Antibody substitutions at the surface of V-type ATP synthase subunit F

The target was bacterial V-type ATP synthase subunit F.

Target sequence: MKIFCISDNIDTNIGLRLAGVDGIVVHEREEVLKAIEEARKDKELGILIITRKLAQLVPEVIDELKLSASLPLVVEIPDRHLKKDEDNDYITRYVRDSIGIKV

Starting antibody Fv, numbered sequentially along each chain: VH: EVQLVQSGAEVKKPGESLKISCKGSGYTFTDHAIGWVRQMPGKGLEWMGLIYVREDIKRYSPSFQGQVTISADKSITTAYLQWSSLKASDTAMYYCARAEDQRNYDYWGQGTLVTVSS VL: DIVMTQTPLSSPVTLGQPASISCRSSQSLTDRGGNTFLSWLQQRPGQPPRLLIYDGSNRFSGVPDRFSGSGAGTDFTLKISRVEAEDVGVYYCMQTLQSPYTFGGGTKVEIK

Predicted complex (target, then binder):
């Protein structure tokens, strides 16, 4: 199952990449729209992960994707960065627990 | 309380360099972008650009691309606006402002007056 | 670039009377999902700008309820229901839909 992440911060991107999930870091609505458009062209993509902050910039597109019967499945994740001392892998575990991916 | 405190007024000559600062406090500095806005004497507001602090990603208005450098130092929660060679036309008030995402600029610094004269 | 046009340029108002400021954008600032990338700022004499209204109509924290924003698409209005002496200043609309972010030319509110 191919997974791709659109995030608004580099810490989320790095954490998921270490878990084998490719992604991109973007900040602005036009960048998010472009990233989603490119992701929809990938017929092998099963899961699209997006941070909640970015999903809120493009709610109409996210709603369309979630209502679609076709892949990818959209998963929204928290956009906060955890304390580095306690848990650098929070987002990775959140994704794993939400979609059942073993690490 | 969220605060942006800017460095003091500057009087410079054409051709000199300058770096002005904007120190943020009362929030997680890396969670927000910092934008810079110019106001020439008696004129309106002009967006110069911004920095996404966590990623160190800068965006510039085309009018200011190549004219200034925007930067930040996360360890002291400070953003900077810098000129390598000032012109008399750079005489203006410069504001920093905190972005609440792409939606608004919610907190503003007090401004830094830059005067460039020969 | 998105051009922001404000009217009037100057709005002299009798104390306690309403004021209305118009802002028009060269393209829609409202997306299909209901986001409105339009803010209103106040700049009192000798002070920095201050956020009043975001997302077209939401009052920022600490802003008096005599300030209200309305509109959608390309046409937006800031209203002050009863102008007070402290409301003297210049008001700007700002779009953040796309870079470069742009401001209206400003509307000066003054007491006559």
């Amino acid at each position: 199952m191919k997974i791709f992440c659109i995030s608004d911060n580099i810490d989320t991107n790095i954490g998921l990449r270490l878990a084998g999930v490719d992604g991109i870091v973007v900040h602005e609505r036009e960048e998010v729209l472009k990233a989603i458009e490119e992701a929809r062209k990938d017929k092998e993509l099963g899961i699209l992960i997006i941070t909640r902050k970015l999903a809120q910039l493009v709610p109409e597109v996210i709603d369309e994707l979630k209502l679609s019967a076709s892949l990818p499945l959209v998963v929204e994740i928290p956009d906060r960065h955890l304390k580095k001392d306690e848990d650098n892998d929070y987002i990775t575990r959140y994704v794993r627990d939400s979609i059942g991916i073993k690490v | 309380e969220v605060q942006l405190v800017q460095s003091g007024a500057e009087v410079k000559k054409p051709g000199e360099s300058l770096k002005i600062s904007c120190k943020g406090s009362g929030y997680t500095f890396t969670d927000h972008a910092i934008g810079w806005v110019r106001q020439m004497p008696g004129k309106g507001l002009e967006w110069m650009g911004l920095i996404y602090v966590r990623e160190d990603i800068k965006r510039y208005s085309p009018s200011f691309q190549g004219q200034v450098t925007i930067s930040a130092d996360k360890s002291i929660t400070t953003a900077y606006l810098q000129w390598s060679s000032l012109k008399a036309s750079d005489t203006a008030m410069y504001y920093c402002a905190r972005a609440e995402d792409q939606r608004n600029y919610d907190y503003w610094g007090q401004g830094t007056l830059v005067t460039v004269s020969s | 670039d998105i051009v922001m046009t404000q009217t009037p340029l100057s709005s002299p108002v009798t104390l306690g009377q309403p004021a209305s400021i118009s802002c028009r954008s060269s393209q829609s600032l409202t997306d299909r999902g209901g986001n409105t990338f339009l803010s209103w700022l106040q700049q009192r004499p000798g002070q920095p700008p201050r956020l009043l209204i975001y997302d077209g109509s939401n009052r920022f924290s600490g802003v008096p309820d005599r300030f209200s924003g309305s509109g959608a698409g390309t046409d937006f209005t800031l209203k002050i229901s009863r102008v007070e002496a402290e409301d003297v200043g210049v008001y700007y609309c700002m779009q953040t839909l796309q870079s470069p972010y742009t401001f209206g030319g400003g509307t000066k509110v003054e007491i006559k």

All structures and binding changes described here were predicted by computation, and none was measured.

1. The first substitution, light-chain Arg32→Ser, removed a side chain that lay against target Glu60 and formed a salt bridge with Glu64. Predicted binding was much weaker, so the starting design remained the parent, the best design so far. The variant could not be placed reliably on the target. Serine is short and neutral, and probably could not replace arginine's attraction to this acidic patch.

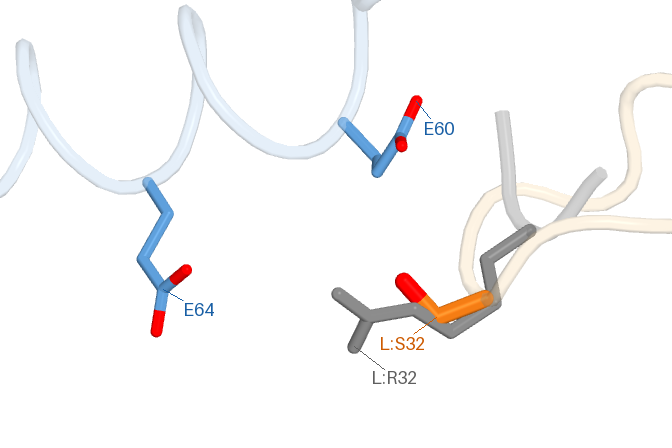
Light-chain Arg32→Ser is shown near target Glu60 and Glu64, with the old side chain gray, the new one orange and target residues blue. Dashes in these pictures mark polar contacts in a single prediction; the discussion ignores those that don't recur across predictions.

2. Light-chain Phe37→Met replaced a ring that rested on target Arg29 and Leu57. This was expected to reduce affinity sharply, and no dependable binding geometry emerged. Methionine is also hydrophobic, which suggests that the flat, rigid shape of phenylalanine mattered.

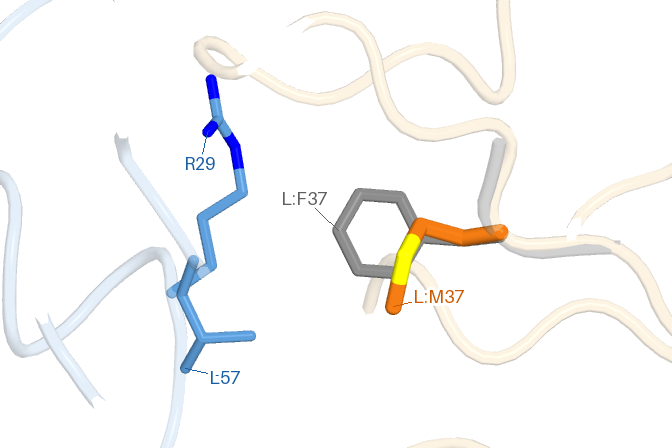
Light-chain Phe37→Met is overlaid on the parent's pose beside target Arg29 and Leu57.

3. Heavy-chain Arg54→His altered a residue in contact with target Ile10. Predicted binding was weaker, and the variant's position on the target was uncertain. Arginine can lay the hydrocarbon part of its long side chain against a nonpolar neighbour, and histidine may have lacked the reach.

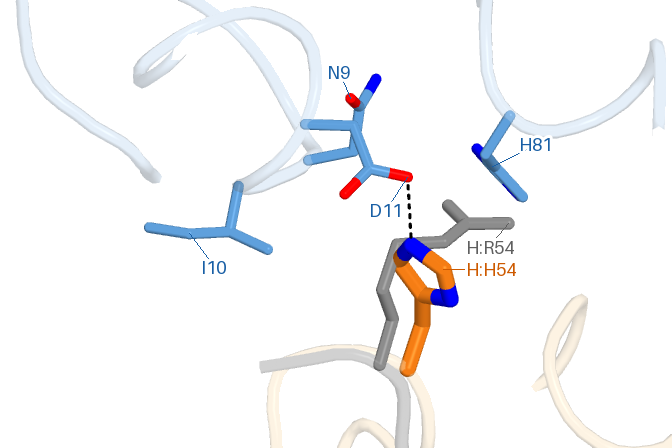
Heavy-chain Arg54→His is shown with target Asn9, Ile10, Asp11 and His81.

4. Light-chain Asn35→Tyr exchanged an amide that hydrogen-bonded to the backbone of target Gln56 for an aromatic ring. The substitution was expected to enhance affinity, and this variant became the parent. The tyrosine itself made no consistent target contact. Elsewhere, heavy-chain Arg59 gained a salt bridge to target Glu28, while heavy-chain Asp101 lost one to target Lys53. These contacts did not clearly explain the gain.

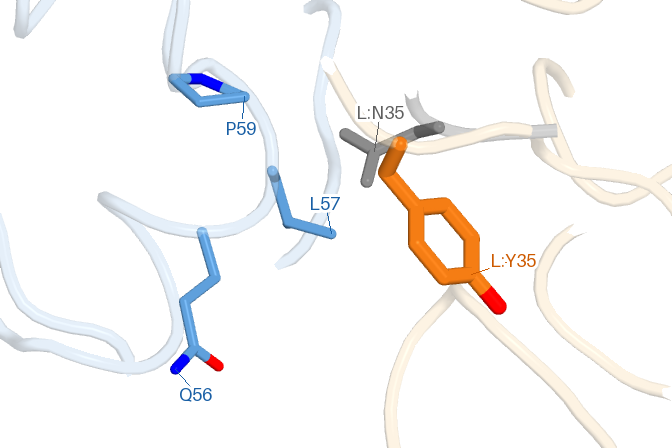
Light-chain Asn35→Tyr appears beside target Gln56, Leu57 and Pro59.

5. This trial combined heavy-chain Glu55→Gln/Glu100→Trp with light-chain Asp31→Trp. Glu55 had touched target Val25 and hydrogen-bonded to His27 and the Ile10 backbone, while Glu100 only grazed target Lys53. Asp31 had formed a salt bridge with target Arg29, close to Glu60. Predicted binding fell steeply, with no reliable model of the complex. Removing three negative charges or adding two bulky rings could have been responsible, but the effects could not be separated.

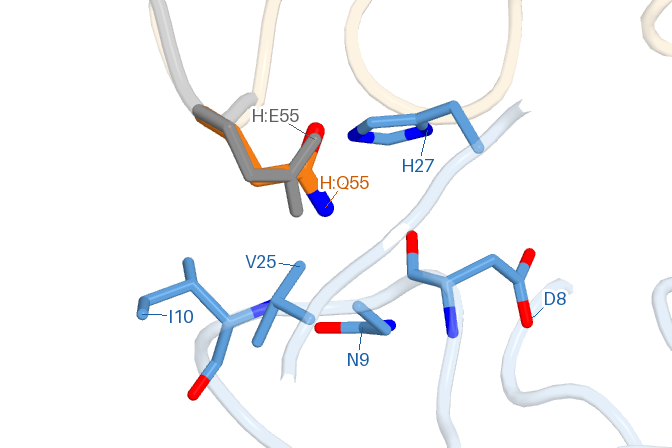
Heavy-chain Glu55→Gln is overlaid on the parent's pose near target Ile10, Val25 and His27.

6. Heavy-chain Ile57→Asp/Gln102→Tyr came with light-chain Asp31→Val. Ile57 had brushed target His27, and Gln102 had contacted target Glu28 and Leu57 while hydrogen-bonding to the Arg29 backbone. Asp31 had paired with target Arg29 but also lay against the like-charged Glu60. Predicted binding was stronger, and all three substitutions passed into the new parent. Asp57 hydrogen-bonded to target His27, Tyr102 rested on target His27 and Leu57, and Val31 met target Arg29 and Pro59. Heavy-chain Asp101 also regained its salt bridge, and light-chain Tyr101 gained a hydrogen bond to target Glu28. New polar contacts and less repulsion from Glu60 plausibly helped, although this trial isolated neither.

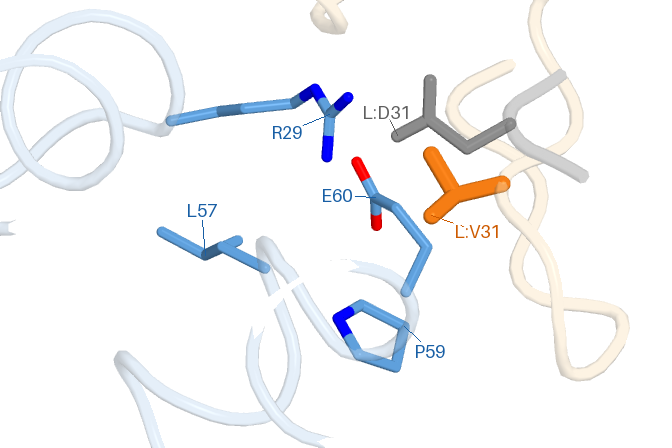
Light-chain Asp31→Val is shown among target Arg29, Leu57, Pro59 and Glu60.

7. Heavy-chain Arg59→Lys changed the salt-bridge partner of target Glu31. Predicted binding was essentially unchanged, and the parent was kept. Lysine preserved the bridge and also touched target Glu28, suggesting that either positively charged side chain could serve here.

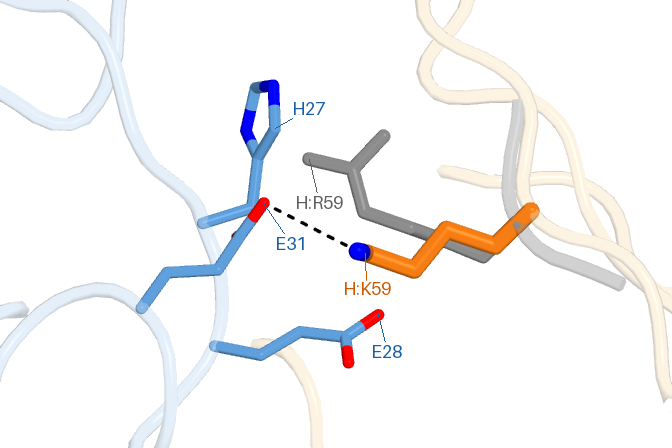
Heavy-chain Arg59→Lys appears with target His27, Glu28 and Glu31.

8. Heavy-chain Glu55→Ile was tried with light-chain Thr30→Val/Thr96→Ile. Glu55 had contacted target Asn9, Ile10 and His27 and hydrogen-bonded to the Ile10 backbone, whereas neither threonine had a persistent target contact. The set was expected to reduce affinity greatly, and its placement was unresolved. Isoleucine's side chain cannot hydrogen-bond, making position 55 a likely cause, although the threonines may have supported their own loops.

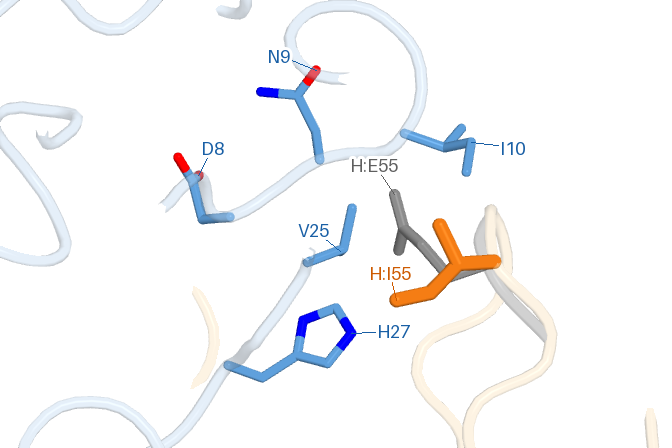
Heavy-chain Glu55→Ile is overlaid on the parent's pose near target Asn9, Ile10 and His27.

9. Heavy-chain Glu55→Trp changed only that glutamate, with its contacts to target Asn9, Ile10 and His27. Predicted binding was far weaker, and no trustworthy complex resulted. This time the loss belonged to position 55 alone. A carboxylate readily accepts a hydrogen bond from a backbone NH, whereas tryptophan cannot do the same and may also have crowded the site.

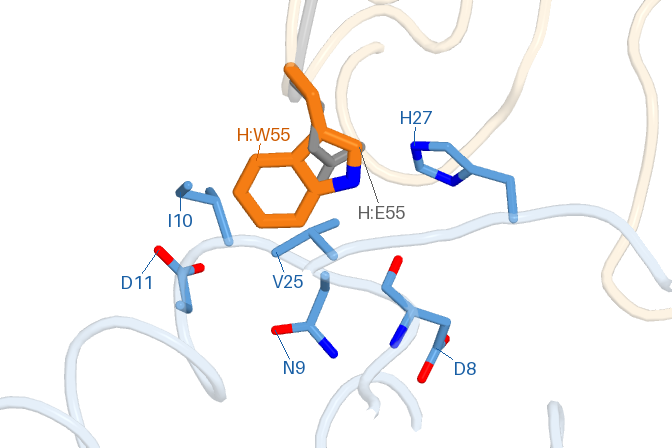
Heavy-chain Glu55→Trp is superimposed on the parent's pose beside target Asn9, Ile10, Val25 and His27.

10. Heavy-chain Tyr52→Asn/Tyr102→Phe accompanied light-chain Gln98→Asn. Tyr52 had lain against target His27 and hydrogen-bonded to Glu28, Tyr102 had touched target His27 and Leu57, and Gln98 had met target Glu30. A large reduction in affinity was expected, and the new contacts could not be assigned with confidence. Shortening Tyr52 probably sacrificed both ring packing and a hydrogen bond, but the other substitutions could have contributed.

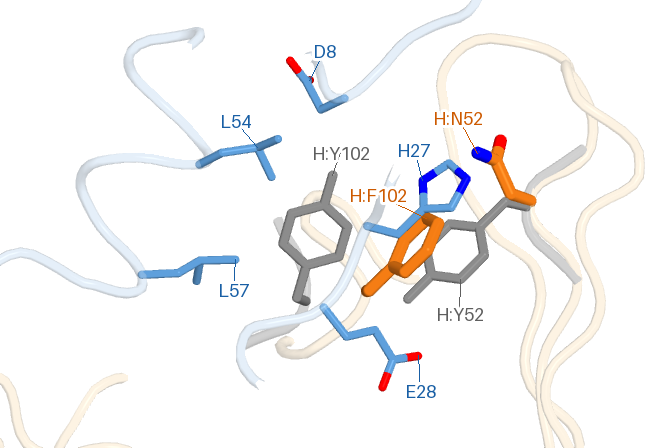
Heavy-chain Tyr52→Asn/Tyr102→Phe is overlaid on the parent's pose near target His27, Glu28 and Leu57.

11. Light-chain Ser99→His enlarged a residue that had no lasting contact with the target. Predicted affinity stayed about level, so the substitution was not carried forward. Histidine touched and hydrogen-bonded to target Glu28, but among other shifts, heavy-chain Asp57 lost its hold on target His27. One new bond may simply have offset the loss of another.

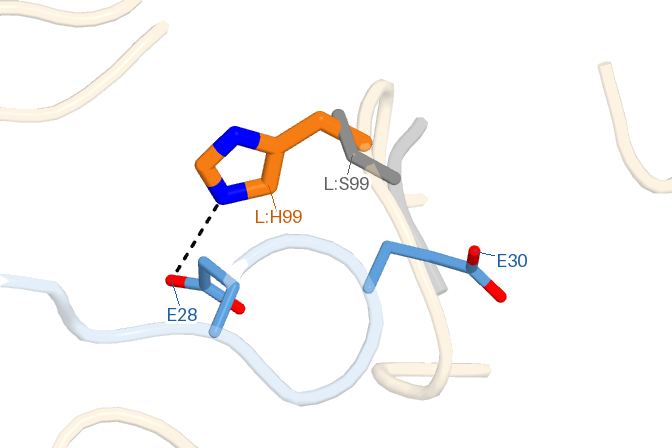
Light-chain Ser99→His is shown beside target Glu28 and Glu30.

12. Heavy-chain Asn104→Tyr was combined with light-chain Arg32→Ser/Tyr35→Val. Asn104 had made no regular target contact, Arg32 had touched target Glu60 and hydrogen-bonded to its backbone, and Tyr35 had skimmed target Gln56. Predicted binding was weaker. Tyr104 found no stable partner, Ser32 touched target Glu60 without the hydrogen bond, and Val35 rested on target Pro59. Heavy-chain Asp57 also lost its bond to target His27. Those losses may have outweighed the hydrogen bonds gained elsewhere, though no single substitution could be blamed.

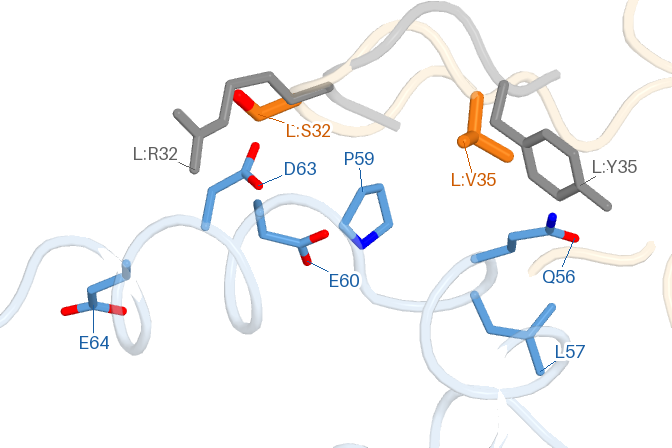
Light-chain Arg32→Ser/Tyr35→Val appears with target Gln56, Pro59, Glu60 and Glu64.

13. Heavy-chain Leu50→Phe placed a ring where leucine had only just reached target Glu28. The substitution was expected to reduce affinity substantially, even though phenylalanine made fuller contact with Glu28. More contact is not always favorable: a large nonpolar group may have crowded this glutamate or screened it from water without offering a polar partner.

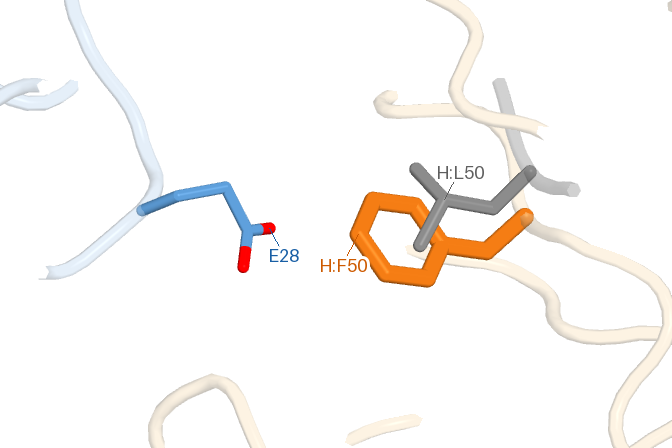
Heavy-chain Leu50→Phe is shown next to target Glu28.

14. Heavy-chain Tyr102→Gln restored the starting residue in place of a ring that lay on target His27 and Leu57. Predicted binding was much stronger, and the variant became the parent. Glutamine contacted target Glu28 and again hydrogen-bonded to the Arg29 backbone, so a slender amide apparently suited this site better than a ring. The result also implied that the gain in trial 6 came from heavy-chain Asp57, light-chain Val31 or both, despite the accompanying tyrosine.

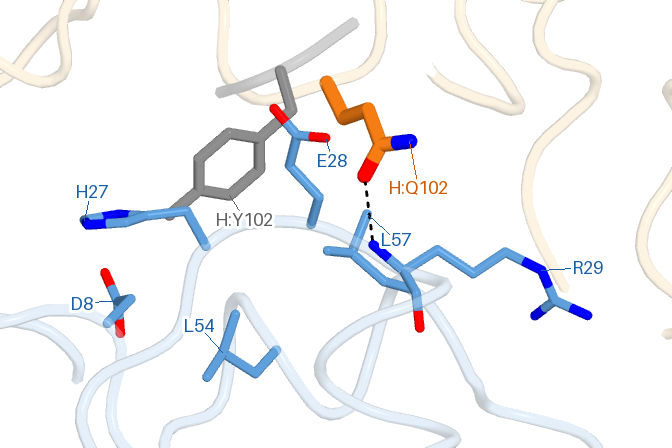
Heavy-chain Tyr102→Gln appears among target His27, Glu28, Arg29 and Leu57.

15. Heavy-chain Tyr52→Asn/Arg54→Ile was paired with light-chain Ser99→Tyr. Tyr52 had contacted target His27 and hydrogen-bonded to Glu28, Arg54 had leaned on target Ile10, and Ser99 had lightly touched target Glu28. Predicted binding was much weaker, with no convincing arrangement of the complex. Both heavy-chain positions had figured in earlier losses, so disrupting their contacts was a plausible cause, though an effect of the added tyrosine could not be excluded.

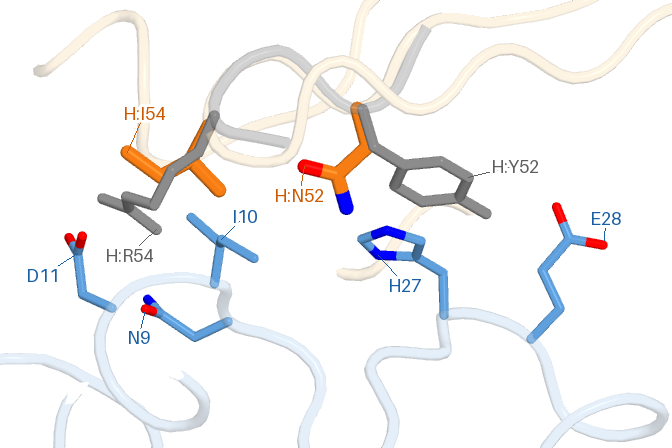
Heavy-chain Tyr52→Asn/Arg54→Ile is overlaid on the parent's pose near target Ile10, His27 and Glu28.

16. Heavy-chain Tyr52→Leu/Asp57→Pro/Arg59→Tyr changed three residues of CDR-H2. They had supplied, respectively, hydrogen bonds to target Glu28 and His27 and a salt bridge to target Glu31. Together the substitutions were expected to reduce affinity severely, and the binding geometry was left uncertain. The variant probably forfeited all three polar interactions, and proline may also have distorted the loop.

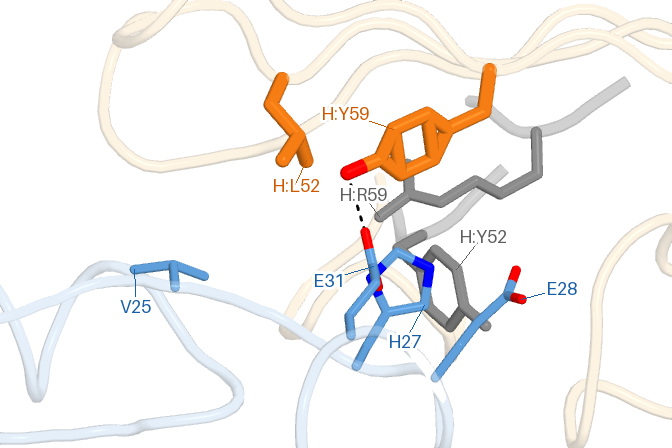
Heavy-chain Tyr52→Leu/Arg59→Tyr is shown with target Val25, His27, Glu28 and Glu31.

17. Light-chain Tyr101→Arg replaced a hydrogen-bond partner of target Glu28. Little changed in predicted binding, and the parent stayed. Arginine formed a salt bridge with Glu28, while target His27 traded its hydrogen bond with heavy-chain Asp57 for one with heavy-chain Glu55. The cost of stripping water from charged groups may explain why the salt bridge brought no clear advantage.

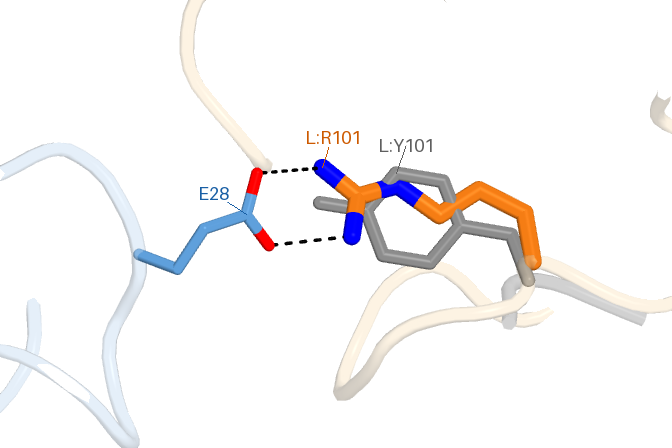
Light-chain Tyr101→Arg appears beside target Glu28.

18. Heavy-chain Leu50→Ile/Gln102→Met was tried with light-chain Arg32→Ser. Leu50 had grazed target Glu28, Gln102 had contacted it and bonded to the target Arg29 backbone, and Arg32 had only brushed target Pro59 and Glu60. Predicted binding was weaker. All three new residues made only marginal contacts, and heavy-chain Asp101 lost its salt bridge to target Lys53. Methionine's lack of an amide fitted the explanation in trial 14, but its effect was not isolated.

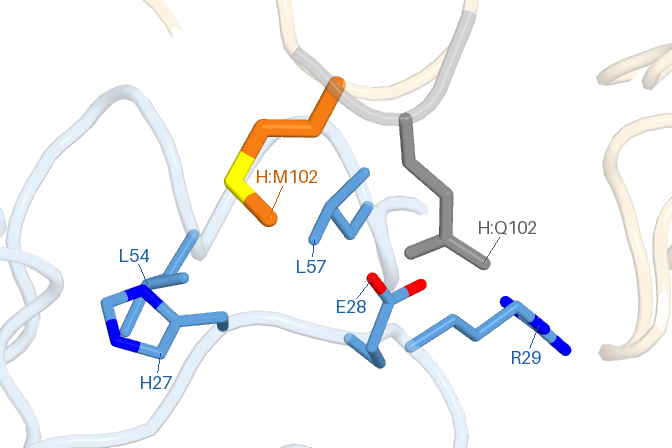
Heavy-chain Gln102→Met is shown among target His27, Glu28, Arg29 and Leu57.

The best design overall came from trial 14, with much stronger predicted binding than the start and a confidently modelled interface. It carried heavy-chain Ile57→Asp and light-chain Asp31→Val/Asn35→Tyr.

Final sequence: VH: EVQLVQSGAEVKKPGESLKISCKGSGYTFTDHAIGWVRQMPGKGLEWMGLIYVREDDKRYSPSFQGQVTISADKSITTAYLQWSSLKASDTAMYYCARAEDQRNYDYWGQGTLVTVSS VL: DIVMTQTPLSSPVTLGQPASISCRSSQSLTVRGGYTFLSWLQQRPGQPPRLLIYDGSNRFSGVPDRFSGSGAGTDFTLKISRVEAEDVGVYYCMQTLQSPYTFGGGTKVEIK

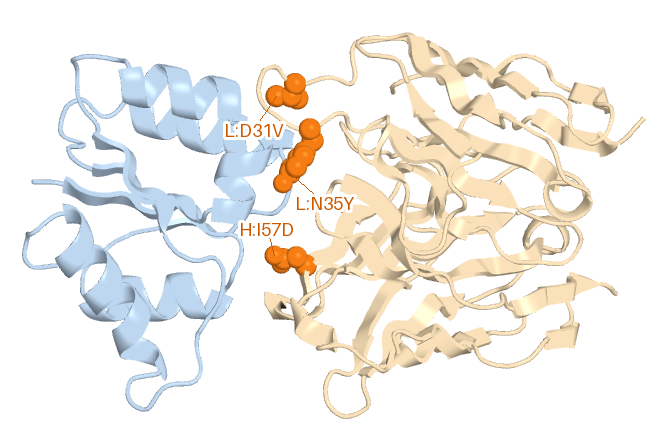
The whole final complex is shown with the target pale blue, the antibody pale orange and the side chains that differ from the start as orange spheres.

The predictions favored a heavy chain that met the target's polar groups with well-placed partners. Tyr52 and Asp57 hydrogen-bonded to the target loop at Glu28 and His27, while the Glu55 carboxylate and Gln102 amide engaged the target backbone at Ile10 and Arg29. The long Arg54 side chain covered target Ile10. Charge pairing called for arginine or lysine at heavy-chain position 59 opposite target Glu31, and heavy-chain Asp101, which was never varied, faced target Lys53.

On the light chain, the favored design set neutral Val31 against target Arg29 and Pro59, and aromatic Tyr35 and Phe37 against target Leu57, with Tyr35 also hydrogen-bonding to target Gln56. Either tyrosine or arginine at light-chain position 101 served target Glu28. Light-chain Arg32 seemed worth keeping despite its faint final contacts, since every variant with serine there had weaker predicted binding.

The predictions argued against rings at heavy-chain positions 50 and 102, hydrophobic replacements for heavy-chain Glu55, and methionine in place of light-chain Phe37. Less directly, because the evidence came from combined substitutions, they also discouraged removing the heavy-chain Tyr52 ring or placing a negative charge beside target Glu60.